# Reading a nanobody interface on archaeal SBDS

A methionine is the landmark of this site: its flexible, greasy side chain sits on a strand within reach of the nanobody's CDR3. The target is the archaeal ribosome assembly factor SBDS, possibly just one domain of it.

Target sequence: MTSAEHQKMLNSLAITLESQGITITHIDIAEMPEYFDEKYRSLPKPKERDGQTPDLEGMKGALRHLGEVKTYIKDDPNINAQLKAFTGREMNGKDIPLHIAVPKELKKELEKKLYKLGLYEKCKKGSIRIWS

Starting nanobody: QVQLQESGGGLVQPGGSLRLSCAASGRTFRRYIGSWFRQAPGKEREFVAVAPWRGGSTFYADSVQGRFTVSRDDAKNTVYLQMNSLKPEDTAVYYCAILEIDSSGDLTYYWGQGTQVTVSA

All structures and all shifts in binding below come from computation, with no measurement to confirm them. Numbering runs sequentially along each chain, not by an antibody scheme.

That methionine is the target's Met59, and the binder starts with Leu99, Leu107 and Tyr109 against it. On a neighbouring target strand, Thr23 meets binder Ile33, while Thr25 meets Trp53 and Ile101. Polar contacts include binder Arg31 with target Ser42 and binder Asp106 with target Lys47. Every mutation is in the nanobody, and each variant is compared with the template, meaning the best design so far.

## The Ser42 loop and the central strands

Arg31Asn, in CDR1, weakens predicted binding. The arginine hydrogen-bonds to the backbone of target Ser42, whereas the variant cannot be placed on the target with confidence. Asparagine can donate hydrogen bonds too, but it is much shorter and may simply not reach. The template keeps Arg31.

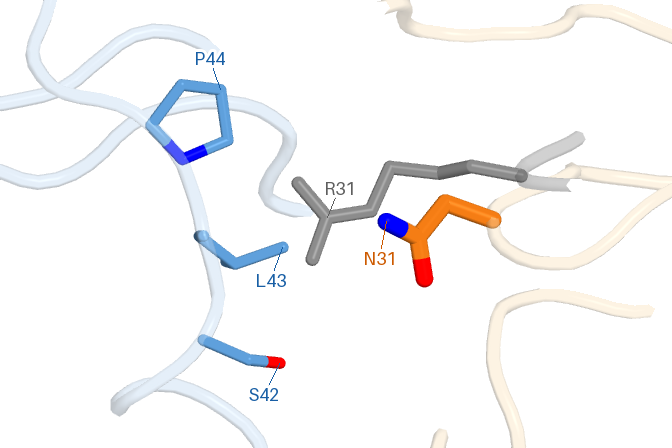
Arg31Asn beside target Ser42, Leu43 and Pro44, with the old side chain gray, the new one orange and target residues blue. Here and below, any dashes link polar atoms that lie close in one sampled model; a bond that most other predictions lack is treated as absent in the text.

With Pro52Lys in CDR2, predicted binding is weaker. The proline only grazes target Thr23, and the lysine variant yields no reliable binding arrangement. So slight a contact explains little, though proline may help shape the loop, or a long charged chain may fit poorly here. Pro52 stays.

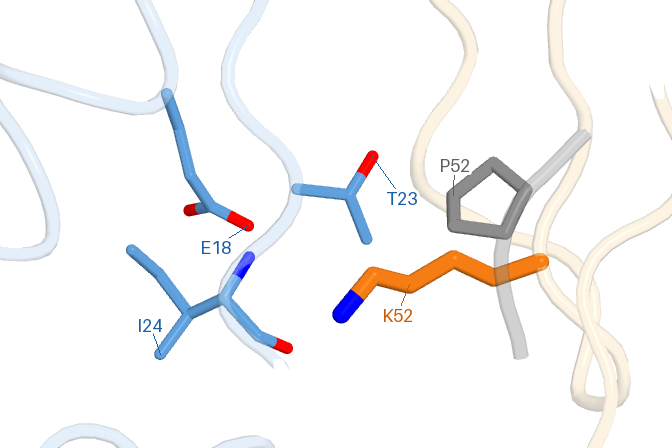
Pro52Lys, overlaid on the template's pose, near target Glu18, Thr23 and Ile24.

Combining Val50Ile and Phe59Trp in CDR2 with Leu99Asn and Gly105Leu in CDR3 gives weaker predicted binding. In the template, Val50 brushes target Thr23, Phe59 rests against target Gln20 and Gly21, Leu99 covers target Met59, and the backbone of Gly105 bonds to target His26. The variant has no dependable pose. Added bulk or a polar group facing the methionine could be responsible, but no single mutation can be blamed, and none is kept.

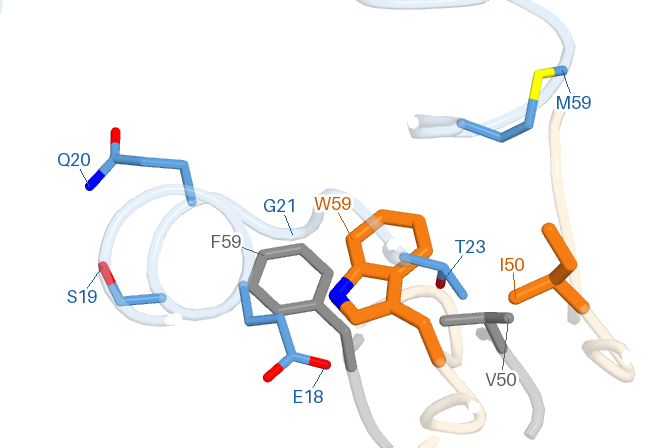
Phe59Trp and Val50Ile with target Glu18 through Gly21, Thr23 and Met59.

## Around Lys47, Glu18 and Thr23

Ser104Thr, in CDR3, leaves predicted binding essentially unchanged. Serine makes only glancing contact with target Lys47, while the threonine bonds to it through its own backbone. That bond needs no particular side chain, and the extra methyl group brings no evident benefit. The template retains serine.

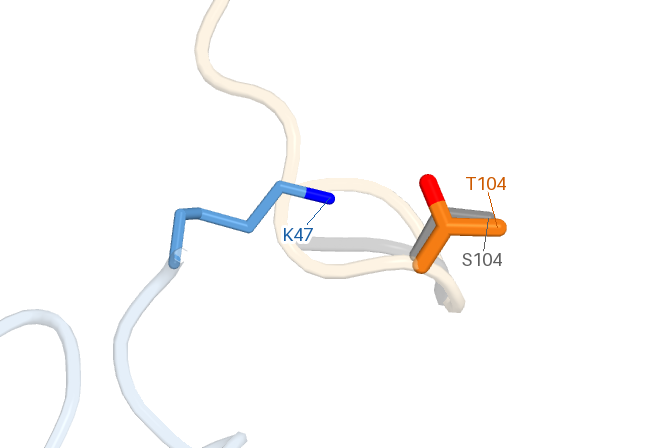
Ser104Thr next to target Lys47.

Gly56Arg, in CDR2, makes predicted binding stronger. Glycine scarcely reaches target Lys39. Arginine forms a salt bridge with target Glu18, hydrogen-bonds to the backbone of Ile24 and lies along Lys39. Elsewhere, binder Phe37 gains contact with target Ala62 and Pro52 settles against Thr23, although Trp53 loses Thr25. The likely lesson is that a long polar side chain can use partners that glycine leaves idle. This variant becomes the template.

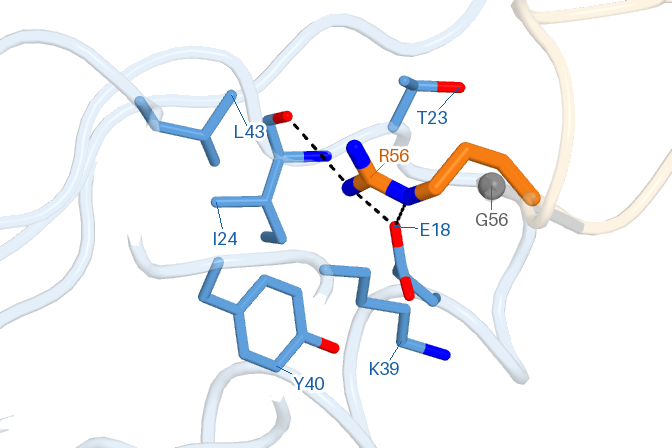
Gly56Arg among target Glu18, Thr23, Ile24, Lys39, Tyr40 and Leu43.

Predicted binding is stronger with Ile33Leu in CDR1. Both side chains lean on target Thr23, and binder Leu107 actually loses its contact with target Met59, so the contacts do not account for the gain. Leucine branches one carbon farther from the backbone than isoleucine, which might give a more comfortable fit. Leu33 is carried forward.

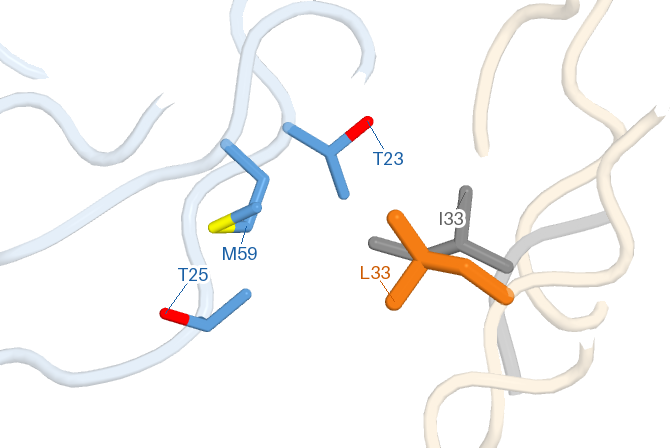
Ile33Leu with target Thr23, Thr25 and Met59.

Arg31Tyr makes predicted binding much weaker. In this template, arginine hydrogen-bonds to both the backbone and the side chain of target Ser42; tyrosine keeps only the side-chain bond. Together with the asparagine result, this suggests that the position needs arginine's combination of reach, flexibility and hydrogen-bond donors, with its positive charge possibly contributing. Arg31 remains.

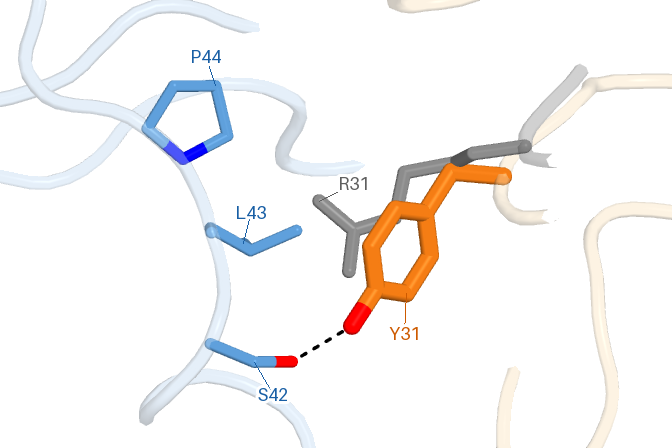
Arg31Tyr beside target Ser42, Leu43 and Pro44.

Leu33Thr, Pro52Arg, Arg56His and Leu99His together produce far weaker predicted binding. Beforehand, Leu33 and Pro52 sit against target Thr23, Leu99 meets Met59, and Arg56 is modelled here lying along Lys39 and bonding to its backbone. Afterwards, no trustworthy pose emerges. Replacing several nonpolar contacts with polar groups is a plausible cause, as is shortening residue 56, but their effects cannot be separated. The template is unchanged.

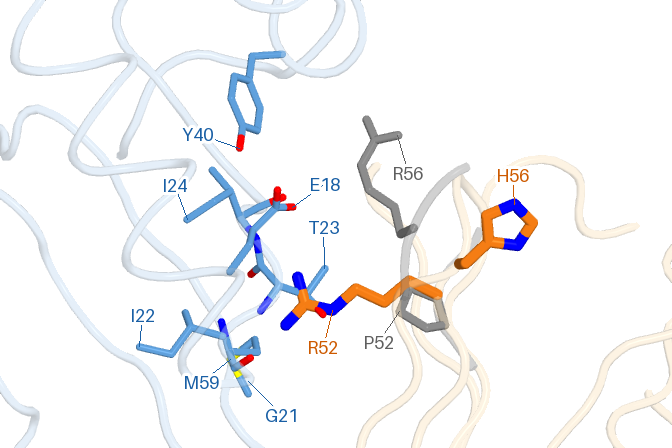
Pro52Arg and Arg56His, overlaid on the template's pose, near target Glu18, Gly21 through Ile24, Tyr40 and Met59.

## CDR3 from Pro44 to Arg64

Ser103Asp strengthens predicted binding. Serine and aspartate alike just skim target Pro44, so no new contact explains it. The negative charge might suit the neighbourhood of target Lys47, or aspartate might favor a useful loop shape, but both ideas are conjecture. Asp103 joins the template.

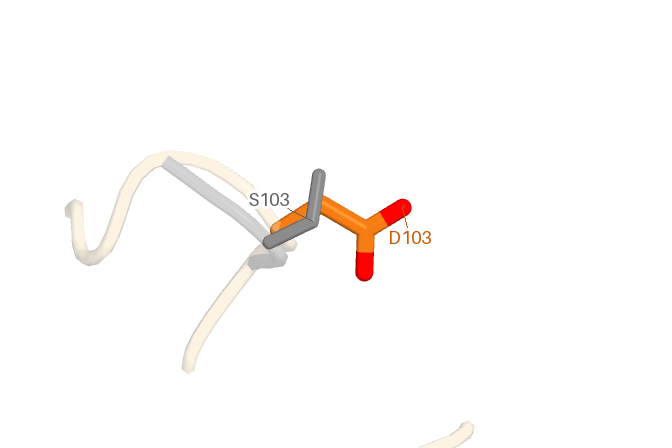
Ser103Asp, with no target residue close enough to be drawn.

For Pro52Val, Leu99Tyr, Asp103Asn and Gly105Tyr combined, predicted binding is much weaker. Valine preserves proline's contact with target Thr23. Tyr99, however, trades leucine's packing against Met59 for faint touches on Thr25, His26, Met59 and Arg64. Neither Asn103 nor Tyr105 holds a steady contact, so the light touch on Pro44 and the backbone bond to His26 are gone.

The changes spread further. Binder Asp106 loses its salt bridge to target Lys47, Arg31 leaves Leu43 and Phe59 leaves Glu18, while Leu33 gains Met59 and Tyr109 bonds to the backbone of Gly61. The bulky rings may be unsettling CDR3, though neither is tested alone. These mutations are dropped.

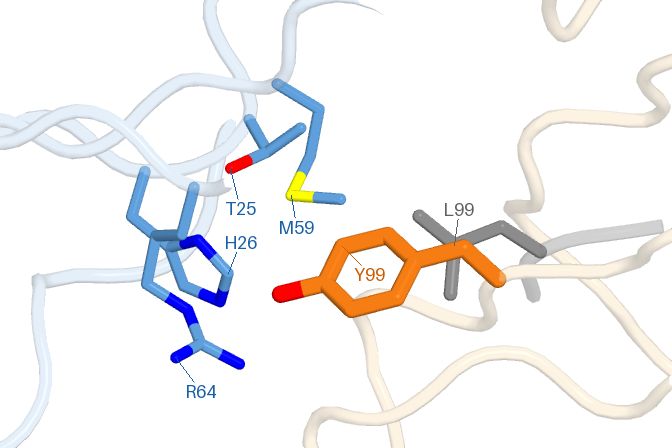
Leu99Tyr with target Thr25, His26, Met59 and Arg64.

Leu107Glu on its own gives weaker predicted binding. Glutamate keeps leucine's contact with target His26 and adds a salt bridge to Arg64, but it also lands near the like-charged target Glu57. Binder Arg31 loses target Leu43, and Phe59 shifts from Glu18 to Gln20. In this setting, repulsion and the cost of stripping water from a carboxylate may outweigh the new bridge. The template keeps leucine.

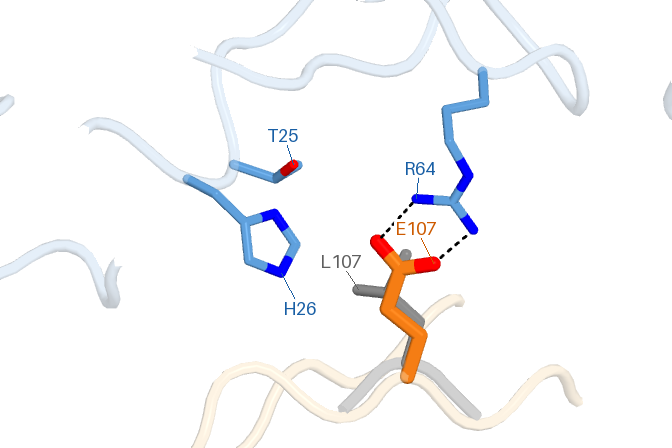
Leu107Glu facing target Thr25, His26 and Arg64.

When Arg56Gln, Ser104Asp, Leu107Glu and Tyr109Trp come together, predicted binding is stronger. Gln56 gives up arginine's salt bridge to target Glu18 and its contact with Lys39, but nestles against Glu18 and Ile24 and keeps the bond to the Ile24 backbone. Next door, the backbone of binder Ser57 gains a bond to target Glu18. Asp104 bonds to Lys47 through its backbone, as serine does in this template. Glu107 retains the His26 contact and bridges to Arg64, and Trp109 covers Ala62 as well as the Met59 that tyrosine touches.

Glu107 shows no close approach to target Glu57 this time, which may be why a mutation that hurts alone is tolerated here. No individual mutation can claim the gain, and all four pass into the template.

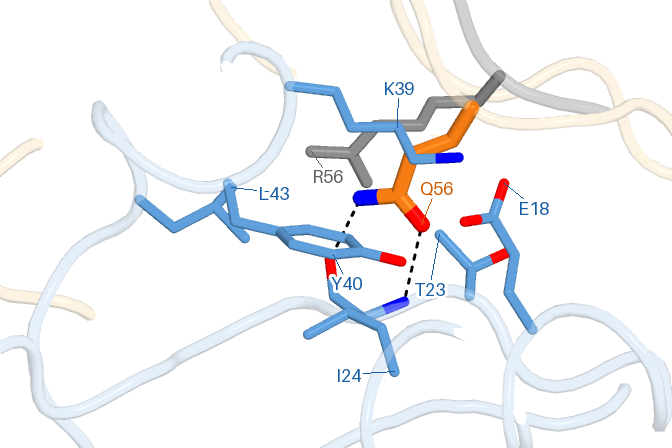
Arg56Gln among target Glu18, Thr23, Ile24, Lys39, Tyr40 and Leu43.

## The Glu18 helix and the Ser42 to Lys47 loop

Gln56Tyr leads to weaker predicted binding. Tyrosine keeps glutamine's contacts with target Glu18 and Ile24, including the bond to the Ile24 backbone, and also reaches Thr23 and Lys39. Binder Gly55 gains a backbone bond to target Lys39, but Ser57 loses its bond to Glu18. The rigid ring may nudge CDR2 out of position where a flexible chain adapts; touching more of the target is evidently not enough. Gln56 stays.

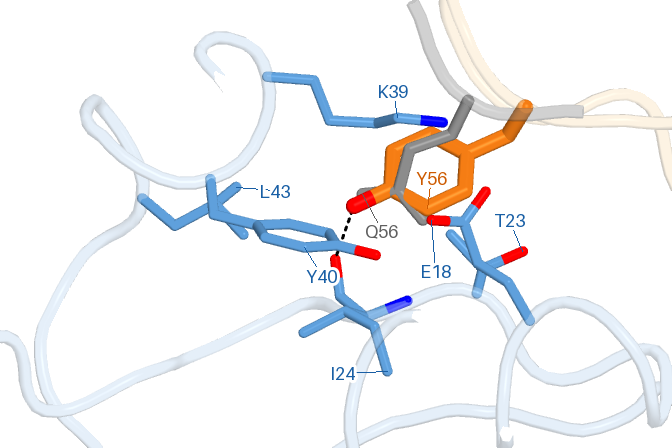
Gln56Tyr among target Glu18, Thr23, Ile24, Lys39, Tyr40 and Leu43.

Arg31Tyr, Gly55Asp, Ser57Leu and Leu99Gly jointly leave predicted binding far weaker. Tyr31 only grazes target Ser42, where arginine bonds to the backbone and also leans on Pro44. Asp55 loses glycine's faint contacts with Glu18 and Lys39, Leu57 swaps a backbone bond to Glu18 for simple packing, and Gly99 leaves Met59.

The nanobody also shifts on the target, separating binder Phe37 from Gly61, Glu107 from His26 and Trp109 from Ala62. Arg31Tyr is damaging alone in an earlier template and probably contributes here, but the share of the others is unknown. None is adopted.

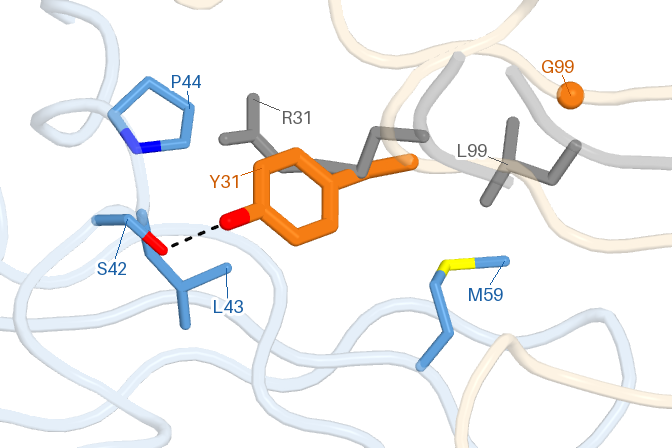
Arg31Tyr and Leu99Gly with target Ser42, Leu43, Pro44 and Met59.

Asp106Glu makes little difference to predicted binding. Both acids form a salt bridge with target Lys47, and the longer glutamate also lies against it. Lysine is probably flexible enough to meet either length. The template keeps aspartate.

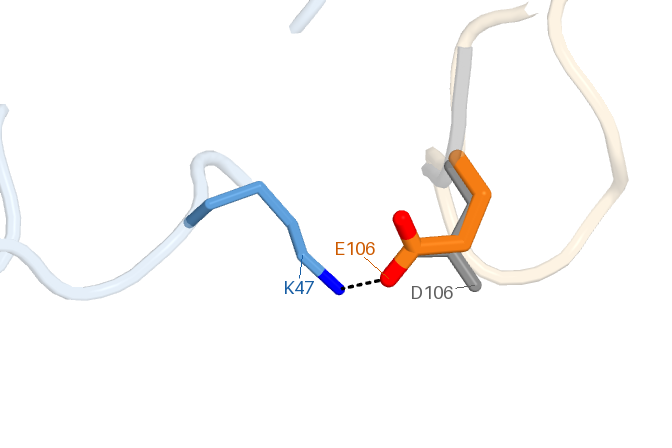
Asp106Glu next to target Lys47.

With Asp102Thr in CDR3, predicted binding is about the same. Either residue merely brushes target Pro44, suggesting that this charge does little at the interface. Asp102 stays.

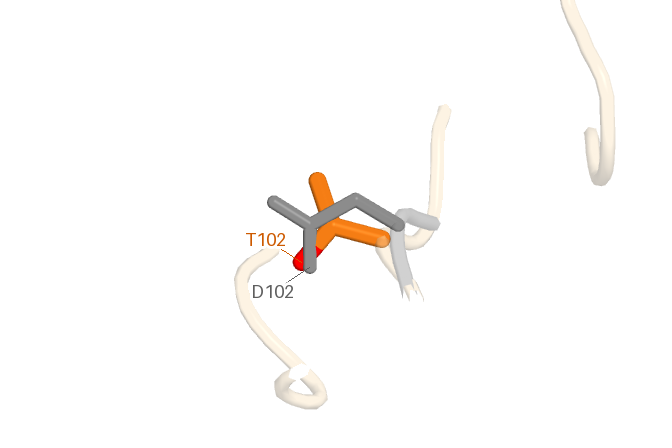
Asp102Thr, with no target residue close enough to be drawn.

## The interface as a whole

The best design carries Ile33Leu, Gly56Gln, Ser103Asp, Ser104Asp, Leu107Glu and Tyr109Trp relative to the start. Its predicted binding is far stronger than the starting nanobody's, and its interface is modelled with confidence.

Final nanobody: QVQLQESGGGLVQPGGSLRLSCAASGRTFRRYLGSWFRQAPGKEREFVAVAPWRGQSTFYADSVQGRFTVSRDDAKNTVYLQMNSLKPEDTAVYYCAILEIDDDGDETWYWGQGTQVTVSA

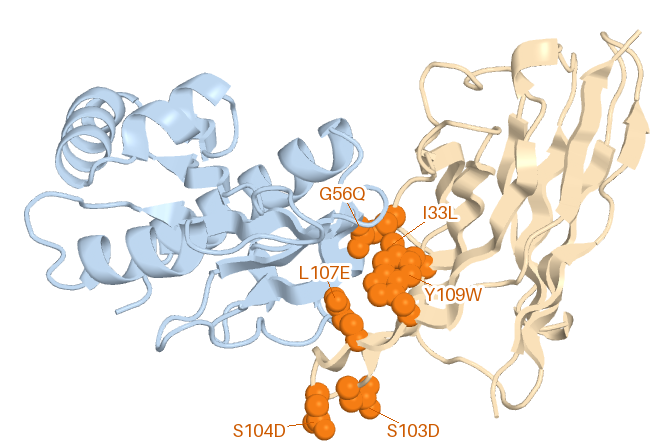
The final complex, with the target pale blue, the binder pale orange and side chains that differ from the start as orange spheres.

The predictions favor a nonpolar center. Binder Leu33 meets target Thr23, Trp53 and Ile101 cover Thr25, and Leu99 and Trp109 cover Met59, with framework Phe37 and Phe47 against the Gly61 loop. Leucine is preferred to isoleucine at 33. Every variant replacing Leu99 fares worse, though always alongside other mutations.

Around that center, they favor arginine at binder position 31 for the target's Ser42 backbone, and a long, flexible polar residue at 56 for the Ile24 backbone, with Ser57 and Phe59 against Glu18. In CDR3, they favor aspartate at 103, either acid at 106 for target Lys47, and keeping Gly105, whose backbone bonds to His26. Glutamate at 107 pairs with target Arg64, but is favored only in combination.

The predictions argue against asparagine or tyrosine at 31, lysine in place of Pro52, tyrosine in place of Gln56, and any acid that ends up close to target Glu57.